The target is a DUF3124 domain-containing protein from Fodinibius.

Target sequence: MDKIFGIDKIKSISLVLGFAVFFLSCGETDKPDMSRAQTDSVFIDSLKQFISYSSDALLGGTVYVPVYSHIYQRNRSRTFNLTATLSIRNTDLNSSLTISKVYYYDSDGNLIHKYLEEPRIINPLSSTSFVVEEKDLRGGVGANFLIIWEAKKDVNKPIFEAVMISTAQNQGISFVSVGRAIHSLNRSE

Starting minibinder sequence: GPEKEKEIDELLVKIVSKIREMLRREREKGNPDVQEYQAQFLQILFKFIDKIQNGELSEDESIDKAKRLIDILDNVDDPEEAIKKMREIVDE

The two are predicted to dock like this:
């Protein structure tokens, strides 16, 4: 029990440090508990995670997928709430790839959820998916996924897409958002 | 050394903060392209960090480029123009 309190306190400080860096840039906070150097180091290490790959990775990338938890109907007081399904497809006929991170961010760039707790291997021509449920409105109209993938062999690039769907009131709305590579690793000749 | 590495980190945080503020203003205007701009800014930022970490840029070059990126973000209101200019600096 006592160690749980200590762990929670440390986790709370770490989360505040991440957001405190952004708030110090956008507003006033009187007294962060850690030095500026420690805060900057933690934030930069967080950014570096999105371009870090296993030492034996031959190919890889970081992919940005726009997502919408809802869209506006006629004005800002009326919305269509959406279920968003992120799909990741291995298009290679022979070799597996690994998805190492699937992070979901809101419109302001705040991390909402880590959808993947451990790396997931995707077999040839196989796929995996993640769902942002209709009731989950935290993302907004400018939400996104950041996904890190890698492969030990020369594979076809995977496909990253999100489909947003609403079926409320017999109104069928659906649309697709296509992922974009924002960093790439290529160690092949 | 350690003092320049700290300065580089502080400048990177400032760059991120200025990008977030620019994108917030565009989102408030209802600009439909904000997610596209965010993706392009992240692409530029990650390329810059990669060049710093792999030693392609010296510490002094890294500081110089970071300050020039900040100058662009302070003086250019149009995200597309800012992206173009920032990409040129990182790609030099």
């Amino acid at each position: 029990m006592d160690k749980i309190f200590g762990i929670d306190k440390i986790k709370s400080i770490s989360l505040v440090l991440g957001f405190a860096v952004f708030f110090l840039s956008c507003g006033e906070t009187d007294k962060p508990d850690m030095s500026r150097a420690q805060t900057d180091s933690v934030f930069i290490d967080s950014l570096k995670q999105f371009i870090s790959y296993s030492s034996d990775a031959l190919l890889g990338g970081t992919v940005y997928v726009p997502v919408y938890s809802h869209i506006y109907q006629r004005n800002r007081s009326r919305t269509f709430n959406l279920t968003a399904t992120l799909s990741i497809r291995n298009t290679d006929l022979n070799s597996s790839l690994t998805i190492s991170k699937v992070y979901y961010y809101d419109s302001d760039g705040n991390l909402i959820h880590k959808y993947l707790e451990e790396p997931r291997i995707i077999n040839p021509l196989s796929s995996t998916s993640f769902v942002v449920e209709e009731k989950d409105l935290r993302g907004g109209v400018g939400a996104n996924f950041l996904i890190i993938w890698e492969a030990k062999k020369d594979v076809n690039k995977p496909i990253f897409e999100a489909v947003m769907i609403s079926t409320a009131q017999n109104q069928g709305i659906s649309f697709v958002s296509v992922g974009r590579a924002i960093h790439s690793l290529n160690r092949s000749e | 050394g350690p003092e320049k590495e700290k300065e580089i980190d502080e400048l990177l945080v400032k760059i991120v903060s200025k990008i977030r503020e620019m994108l917030r203003r565009e989102r408030e205007k209802g600009n439909p392209d904000v997610q596209e701009y965010q993706a392009q800014f992240l692409q530029i930022l990650f390329k810059f960090i990669d060049k710093i970490q792999n030693g392609e840029l010296s510490e002094d070059e890294s500081i110089d480029k970071a300050k020039r990126l900040i100058d662009i973000l302070d003086n250019v209101d149009d995200p597309e123009e800012a992206i173009k200019k920032m990409r040129e600096i990182v790609d030099e």

Nothing here was measured: both the structures and the effects on binding are computed predictions.

Trial 1 made the binder edits R20Y, E36Q, I49H and Q53N. Arg20 had hydrogen-bonded to the backbone of target Asp108, and Glu36 had formed a salt bridge with target Arg180. Ile49 had rested on target Leu47 and Ile51, and Gln53 on target Lys48. In predicted binding, the variant was far inferior to the starting design and was dropped. It could not be placed reliably on the target. Losing a charge pair and putting a polar ring on a hydrophobic patch may both have hurt.

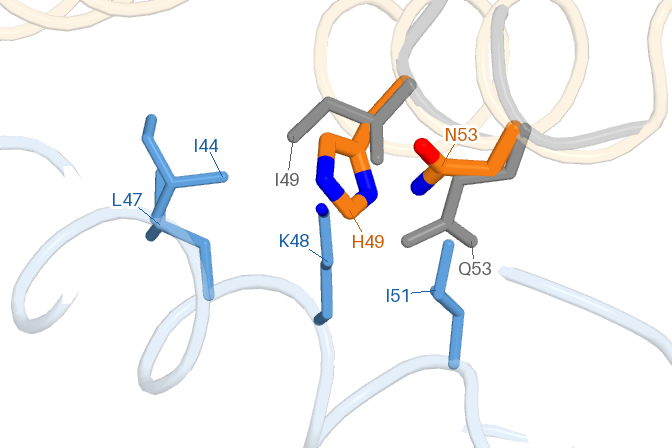
I49H and Q53N, overlaid on the earlier pose near target Ile44, Leu47, Lys48 and Ile51, with old side chains gray, new ones orange and target residues blue. These views use one predicted model apiece and draw its polar contacts as dashes; the text follows the consensus of the predictions, so the two can differ.

Trial 2 introduced D9E, V16A, Q53E and D64E. Binder Asp9 had touched target Ile44, Val16 target Phe22 and Phe43, and Gln53 target Lys48, while Asp64 had no lasting contact. According to the prediction, these edits made the binder better at holding the target, and they were kept. Ala16 still met target Phe43, but none of the new glutamates found a steady partner, so the contacts did not explain the gain.

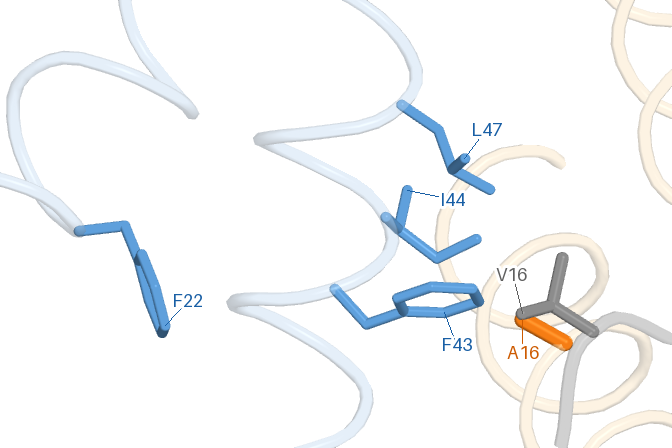
V16A beside target Phe22, Phe43, Ile44 and Leu47.

Trial 3 tried L12G and N54G. Binder Leu12 had grazed target Ile44, and Asn54 had no regular partner. The variant was expected to bind less avidly than the best design so far and was set aside. Neither glycine engaged the target, and the binder shifted, parting its Val13 from target Asp40 and its Ala16 from target Phe43. Flexible glycines may have loosened the first two helices.

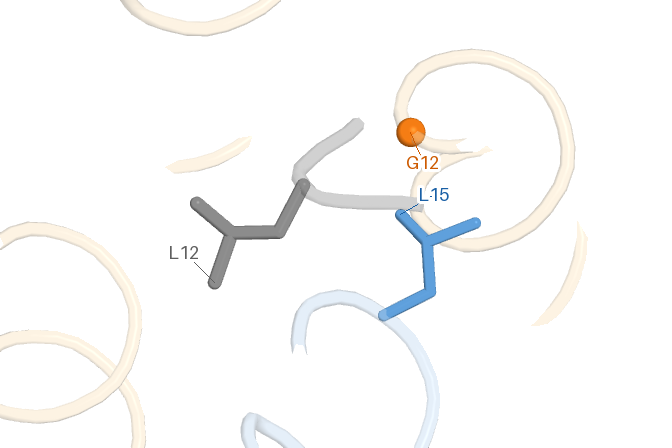
L12G with target Leu15.

Trial 4 paired Q38N with F46L in the binder's second helix. Gln38 had hydrogen-bonded to target Tyr64, and Phe46 had lain among target Leu47, Phe50, Ile51, Ile182 and His183. As modelled, the variant bound more strongly, and it became the best design so far. Asn38 kept the bond, and Leu46 kept all those neighbors except Leu47. Binder Gln35 gained hydrogen bonds to target Tyr64 and the Val141 backbone, losing one to Tyr68. The smaller side chains perhaps let the helix settle better.

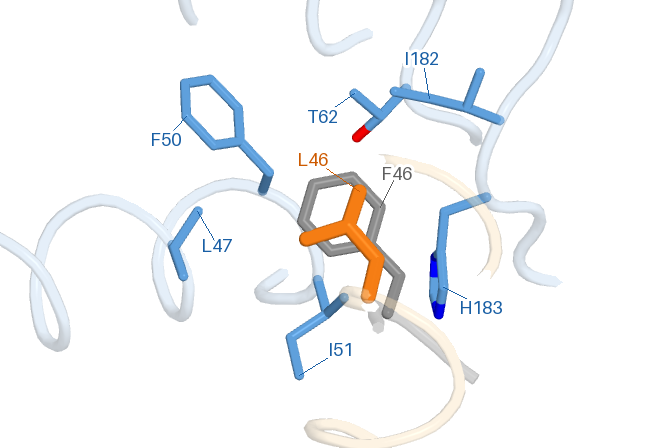
F46L among target Leu47, Phe50, Ile51, Ile182 and His183.

Trial 5 tested R20F and D50Y. Binder Arg20 had brushed target Phe43, Asp108 and Gly109, while Asp50 had touched target Ile51 and hydrogen-bonded to His183. With these edits applied, predicted binding went down sharply, and neither was kept. No dependable complex emerged; the aromatic rings may have crowded sites suited to charged side chains.

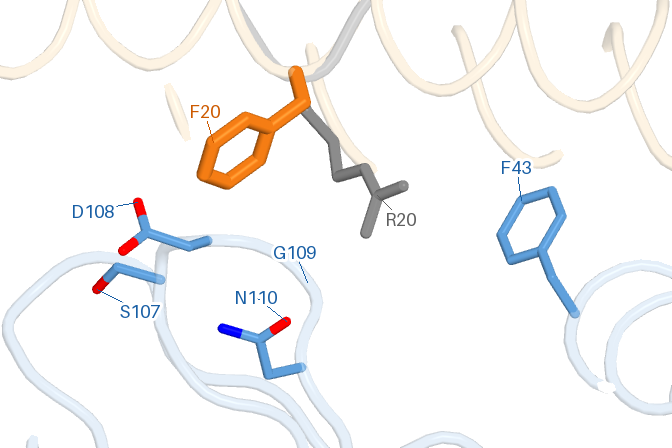
R20F overlaid on the earlier pose near target Phe43, Asp108 and Gly109.

Trial 6 combined K29A and Q40D. Binder Lys29 had no lasting contact, and Gln40 had only just reached target Arg180. The variant outperformed the best design so far in computed binding and replaced it. Ala29 remained free, but binder Asp40 formed a salt bridge with target Arg180, which now also touched binder Ala39. The added charge pair was the likeliest cause, although the edits were not tested separately.

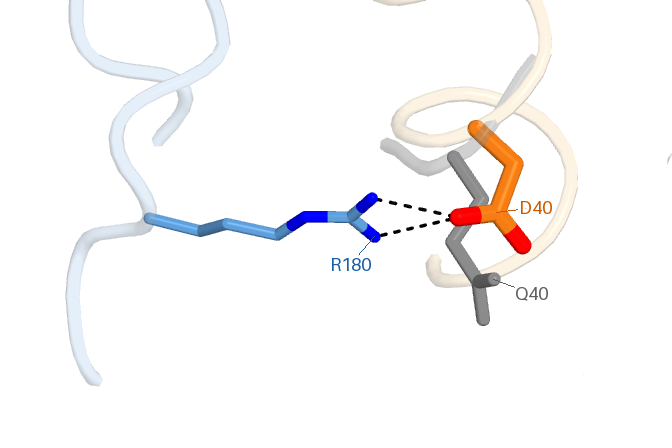
Q40D beside target Arg180.

Trial 7 made D40Y and D50N, replacing the binder aspartates that bonded to target Arg180 and His183. For binding, the predicted result was inferior to the best design so far, so both aspartates stayed. Tyr40 lay against target Arg180 and hydrogen-bonded to it without a salt bridge, while Asn50 kept target Ile51 but lost His183. Neutral groups were probably poor substitutes for the acids.

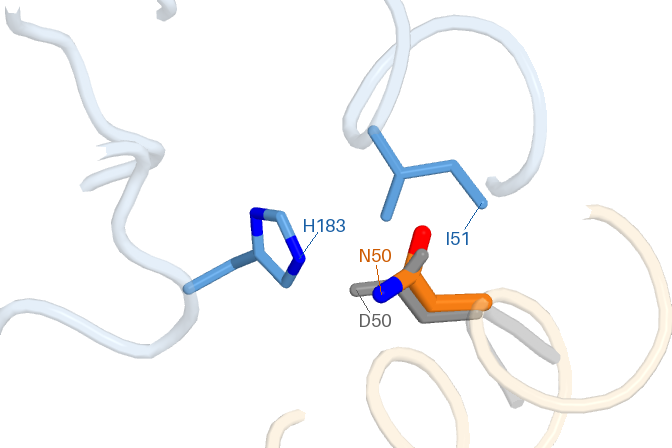
D50N with target Ile51 and His183.

Trial 8 brought together R24I, R27P, E36Y and L46Q. Binder Arg24 had no steady partner, but Arg27 had engaged target Ser107, Asp108 and Val141. Glu36 had paired with target Arg180, and Leu46 had filled the patch around target Phe50 and Ile182. The prediction made this binder much worse at holding the target, and it was discarded. Its placement was uncertain. A proline within a helix, lost salt bridges and an amide on a hydrophobic surface were all plausible causes.

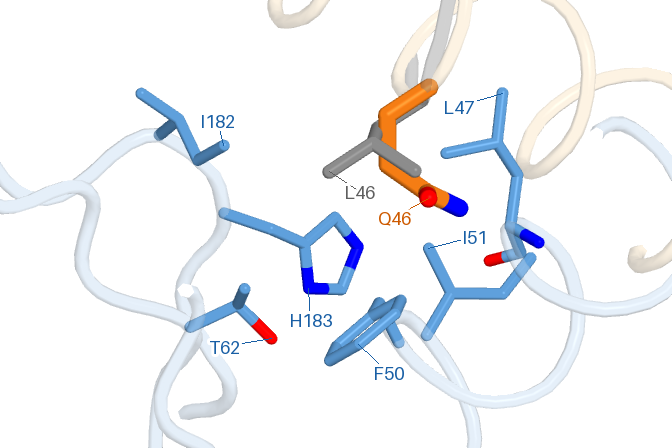
L46Q overlaid on the earlier pose among target Leu47, Phe50, Ile51, Ile182 and His183.

Trial 9 placed E9A and A16F in the binder's first helix. Glu9 had no persistent contact, and Ala16 had sat against target Phe43 and Ile44. The variant was expected to bind far less avidly than the best design so far and was dropped. With no trustworthy arrangement to inspect, the contacts could not show which edit mattered.

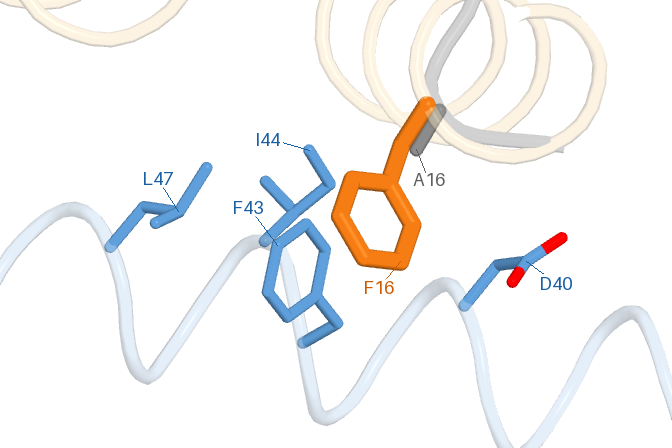
A16F overlaid on the earlier pose near target Asp40, Phe43, Ile44 and Leu47.

Trial 10 introduced E21A and I49L. Binder Glu21 had no regular partner, while Ile49 had leaned on target Leu47 and Ile51. In the model the variant bound more strongly, and both edits were carried forward. Ala21 made no steady contact, but Leu49 reached target Lys48 as well as both earlier neighbors. Leucine's shape may have fitted better, and both new residues generally favor helices.

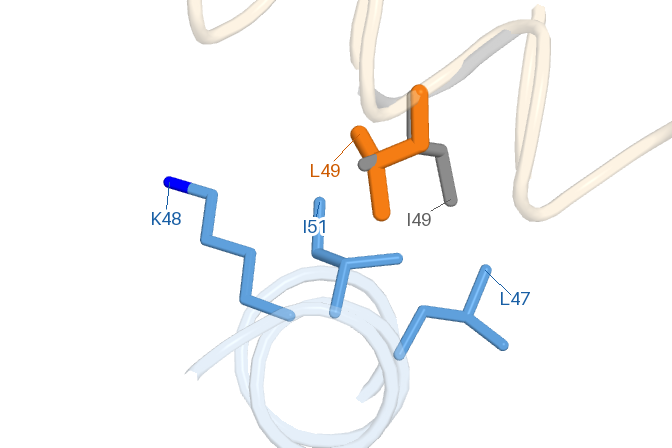
I49L beside target Leu47, Lys48 and Ile51.

Trial 11 tried A16Y and R24H. Binder Ala16 had touched target Phe43, and Arg24 by now had a salt bridge with target Asp108. Predicted binding stayed about flat, so the best design so far stood. Tyr16 rested on target Phe43, and His24 only skimmed Asp108. Position 16 evidently could house a ring, making bulk alone a doubtful explanation for trial 9.

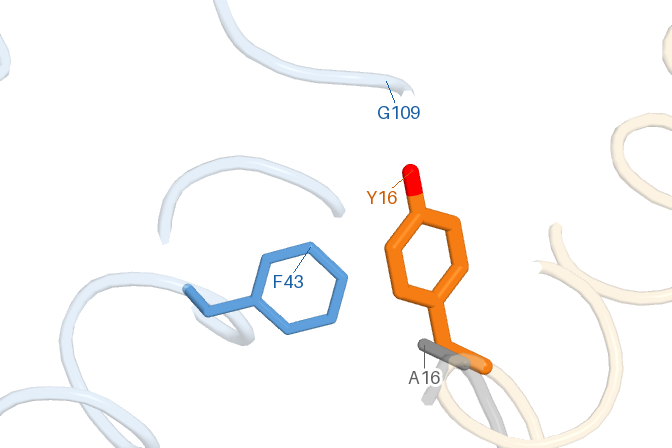
A16Y with target Phe43 and Gly109.

Trial 12 combined E9A, E10Q, D40H and L49V. Binder Glu9 had come to touch target Ile44, and Glu10 had sat near the like-charged target Asp40. The binder's own Asp40 had paired with target Arg180, and Leu49 had covered target Leu47, Lys48 and Ile51. The variant greatly underperformed the best design so far in computed binding and was rejected. No clear binding mode appeared. Losing the salt bridge and shortening residue 49 may have outweighed any relief of repulsion, and E9A, shared with trial 9, was also suspect.

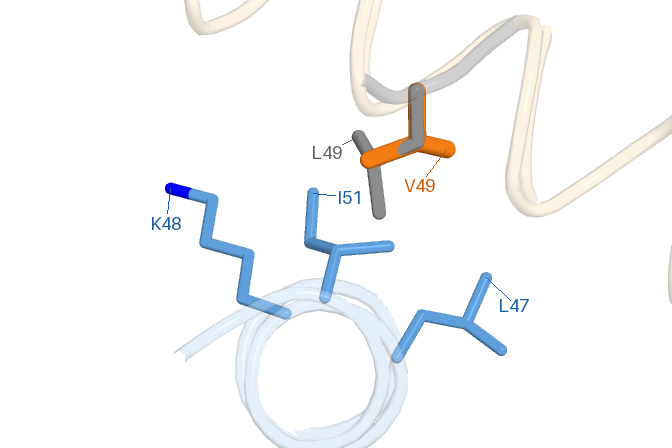
L49V overlaid on the earlier pose near target Leu47, Lys48 and Ile51.

Trial 13 tested E9R and N38G, where binder Glu9 had met target Ile44 and Asn38 had bonded to target Tyr64. In predicted affinity the variant was far inferior to the best design so far, and it was not kept. Arg9 gained a hydrogen bond to target Ser41 and a salt bridge with Asp45. However, Gly38 lost target Tyr64, and binder Gln35 lost its bond to the target's Ala143 backbone. These losses probably cost more than the new bonds supplied.

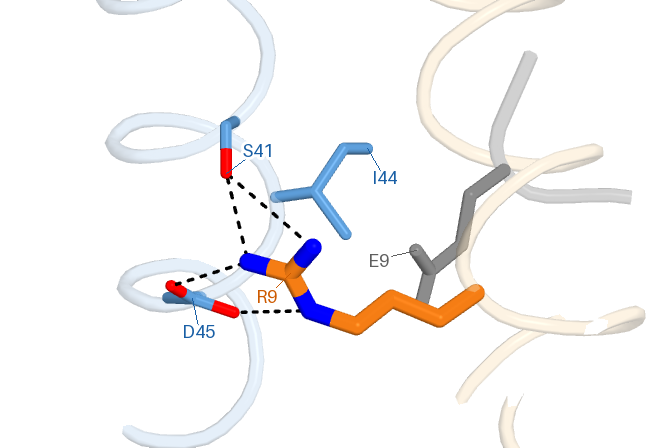
E9R beside target Ser41, Ile44 and Asp45.

Trial 14 made A39T and D40M. Binder Ala39 had nestled against target Tyr64 and Arg180, next to the salt bridge from binder Asp40. According to the prediction, the edits left the binder much worse at holding the target, and both were dropped. The complex was too uncertain to read, but branched threonine may have crowded a tight spot while methionine removed the charge.

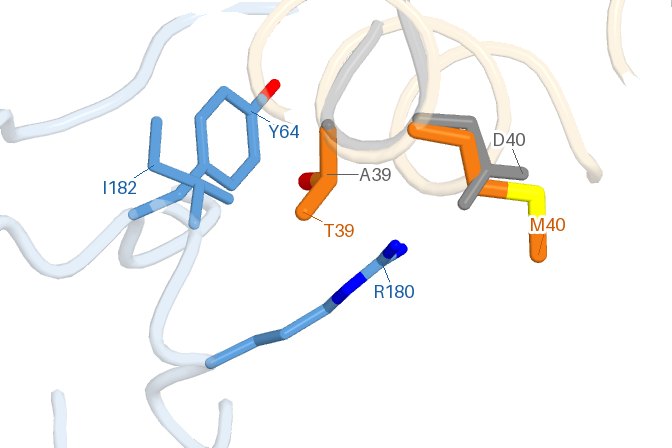
A39T and D40M overlaid on the earlier pose near target Tyr64, Arg180 and Ile182.

Trial 15 introduced R27N, E36P, D40P and E53Y. Each old binder residue had formed a salt bridge: Arg27 with target Asp108, Glu36 and Asp40 with target Arg180, and Glu53 with target Lys48. The variant was expected to bind far less avidly and was set aside. The Asn27 backbone bonded to target Arg76, Pro36 had no steady partner, and Pro40 and Tyr53 merely touched target Arg180 and Lys48, respectively. Lost charge pairs and prolines in the second helix likely both contributed.

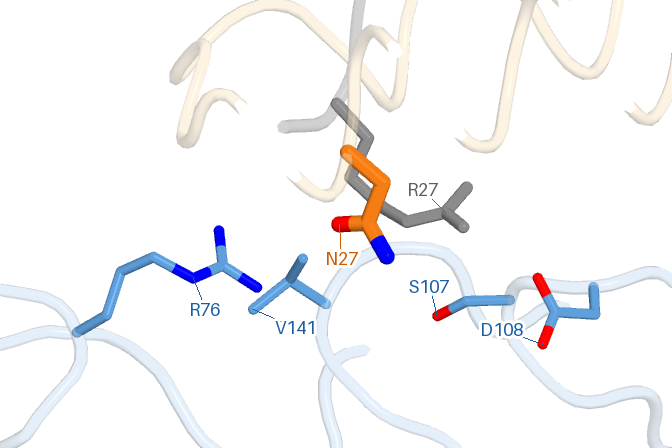
R27N with target Arg76, Ser107, Asp108 and Val141.

Trial 16 tried E36Y, N38E, D50Q and E53Y, at binder positions that had bonded to target Arg180, Tyr64, His183 and Lys48, respectively. As modelled, the variant bound much less strongly than the best design so far, which was retained. Glu38 and Gln50 preserved their hydrogen bonds, but neither tyrosine could make a salt bridge, and binder Arg24 also lost its bridge to target Asp108. Poorer charge matching was again a reasonable inference.

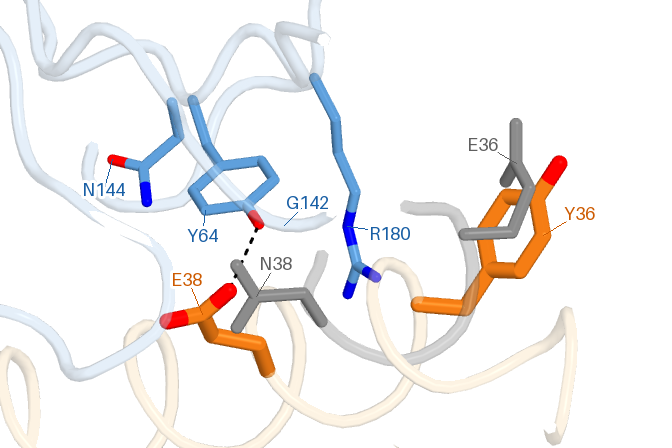
N38E and E36Y near target Tyr64, Gly142, Asn144 and Arg180.

Trial 17 paired E9V with L46S. Binder Glu9 had touched target Ile44, and Leu46 had spanned target Phe50, Ile51, Ile182 and His183. With these edits, predicted binding fell steeply, and neither was adopted. Val9 met target Asp40 and Ile44, but Ser46 reached only His183, probably leaving the hydrophobic patch unfilled.

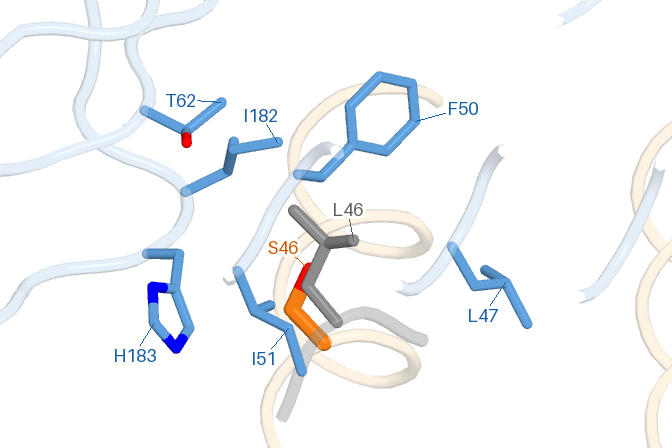
L46S among target Leu47, Phe50, Ile51, Ile182 and His183.

The best design overall came from trial 10 and was predicted to bind far better than the start. It carried D9E, V16A, E21A, K29A, Q38N, Q40D, F46L, I49L, Q53E and D64E.

Final sequence: GPEKEKEIEELLVKIASKIRAMLRREREAGNPDVQEYNADFLQILLKFLDKIENGELSEDESIEKAKRLIDILDNVDDPEEAIKKMREIVDE

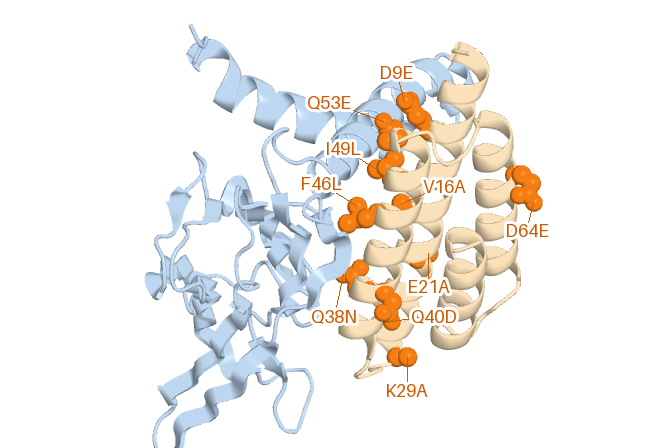
The final complex, with the target pale blue, the binder pale orange and side chains that differ from the start as orange spheres.

The predictions favored an interface carried mainly by the binder's second helix, though grouped edits made each position's preference an inference. Leucines suited binder positions 46 and 49, together covering target Leu47, Phe50, Ile51 and Ile182. Around target Tyr64, the favored binder offered hydrogen-bonding amides at 35 and 38, a small alanine at 39 and leucine at 42. Acids at binder positions 36 and 40 matched target Arg180, and those at 50 and 53 met target His183 and Lys48. In the first helix, Val13 and Ala16 covered target Phe43, while arginines at 24 and 27 faced target Asp108, with 16 and 24 appearing more tolerant of change. The predictions disfavored variants that neutralized those acids, put polar residues at 46 or 49, placed aromatic rings at 20, or introduced glycine or proline into the contacting helices.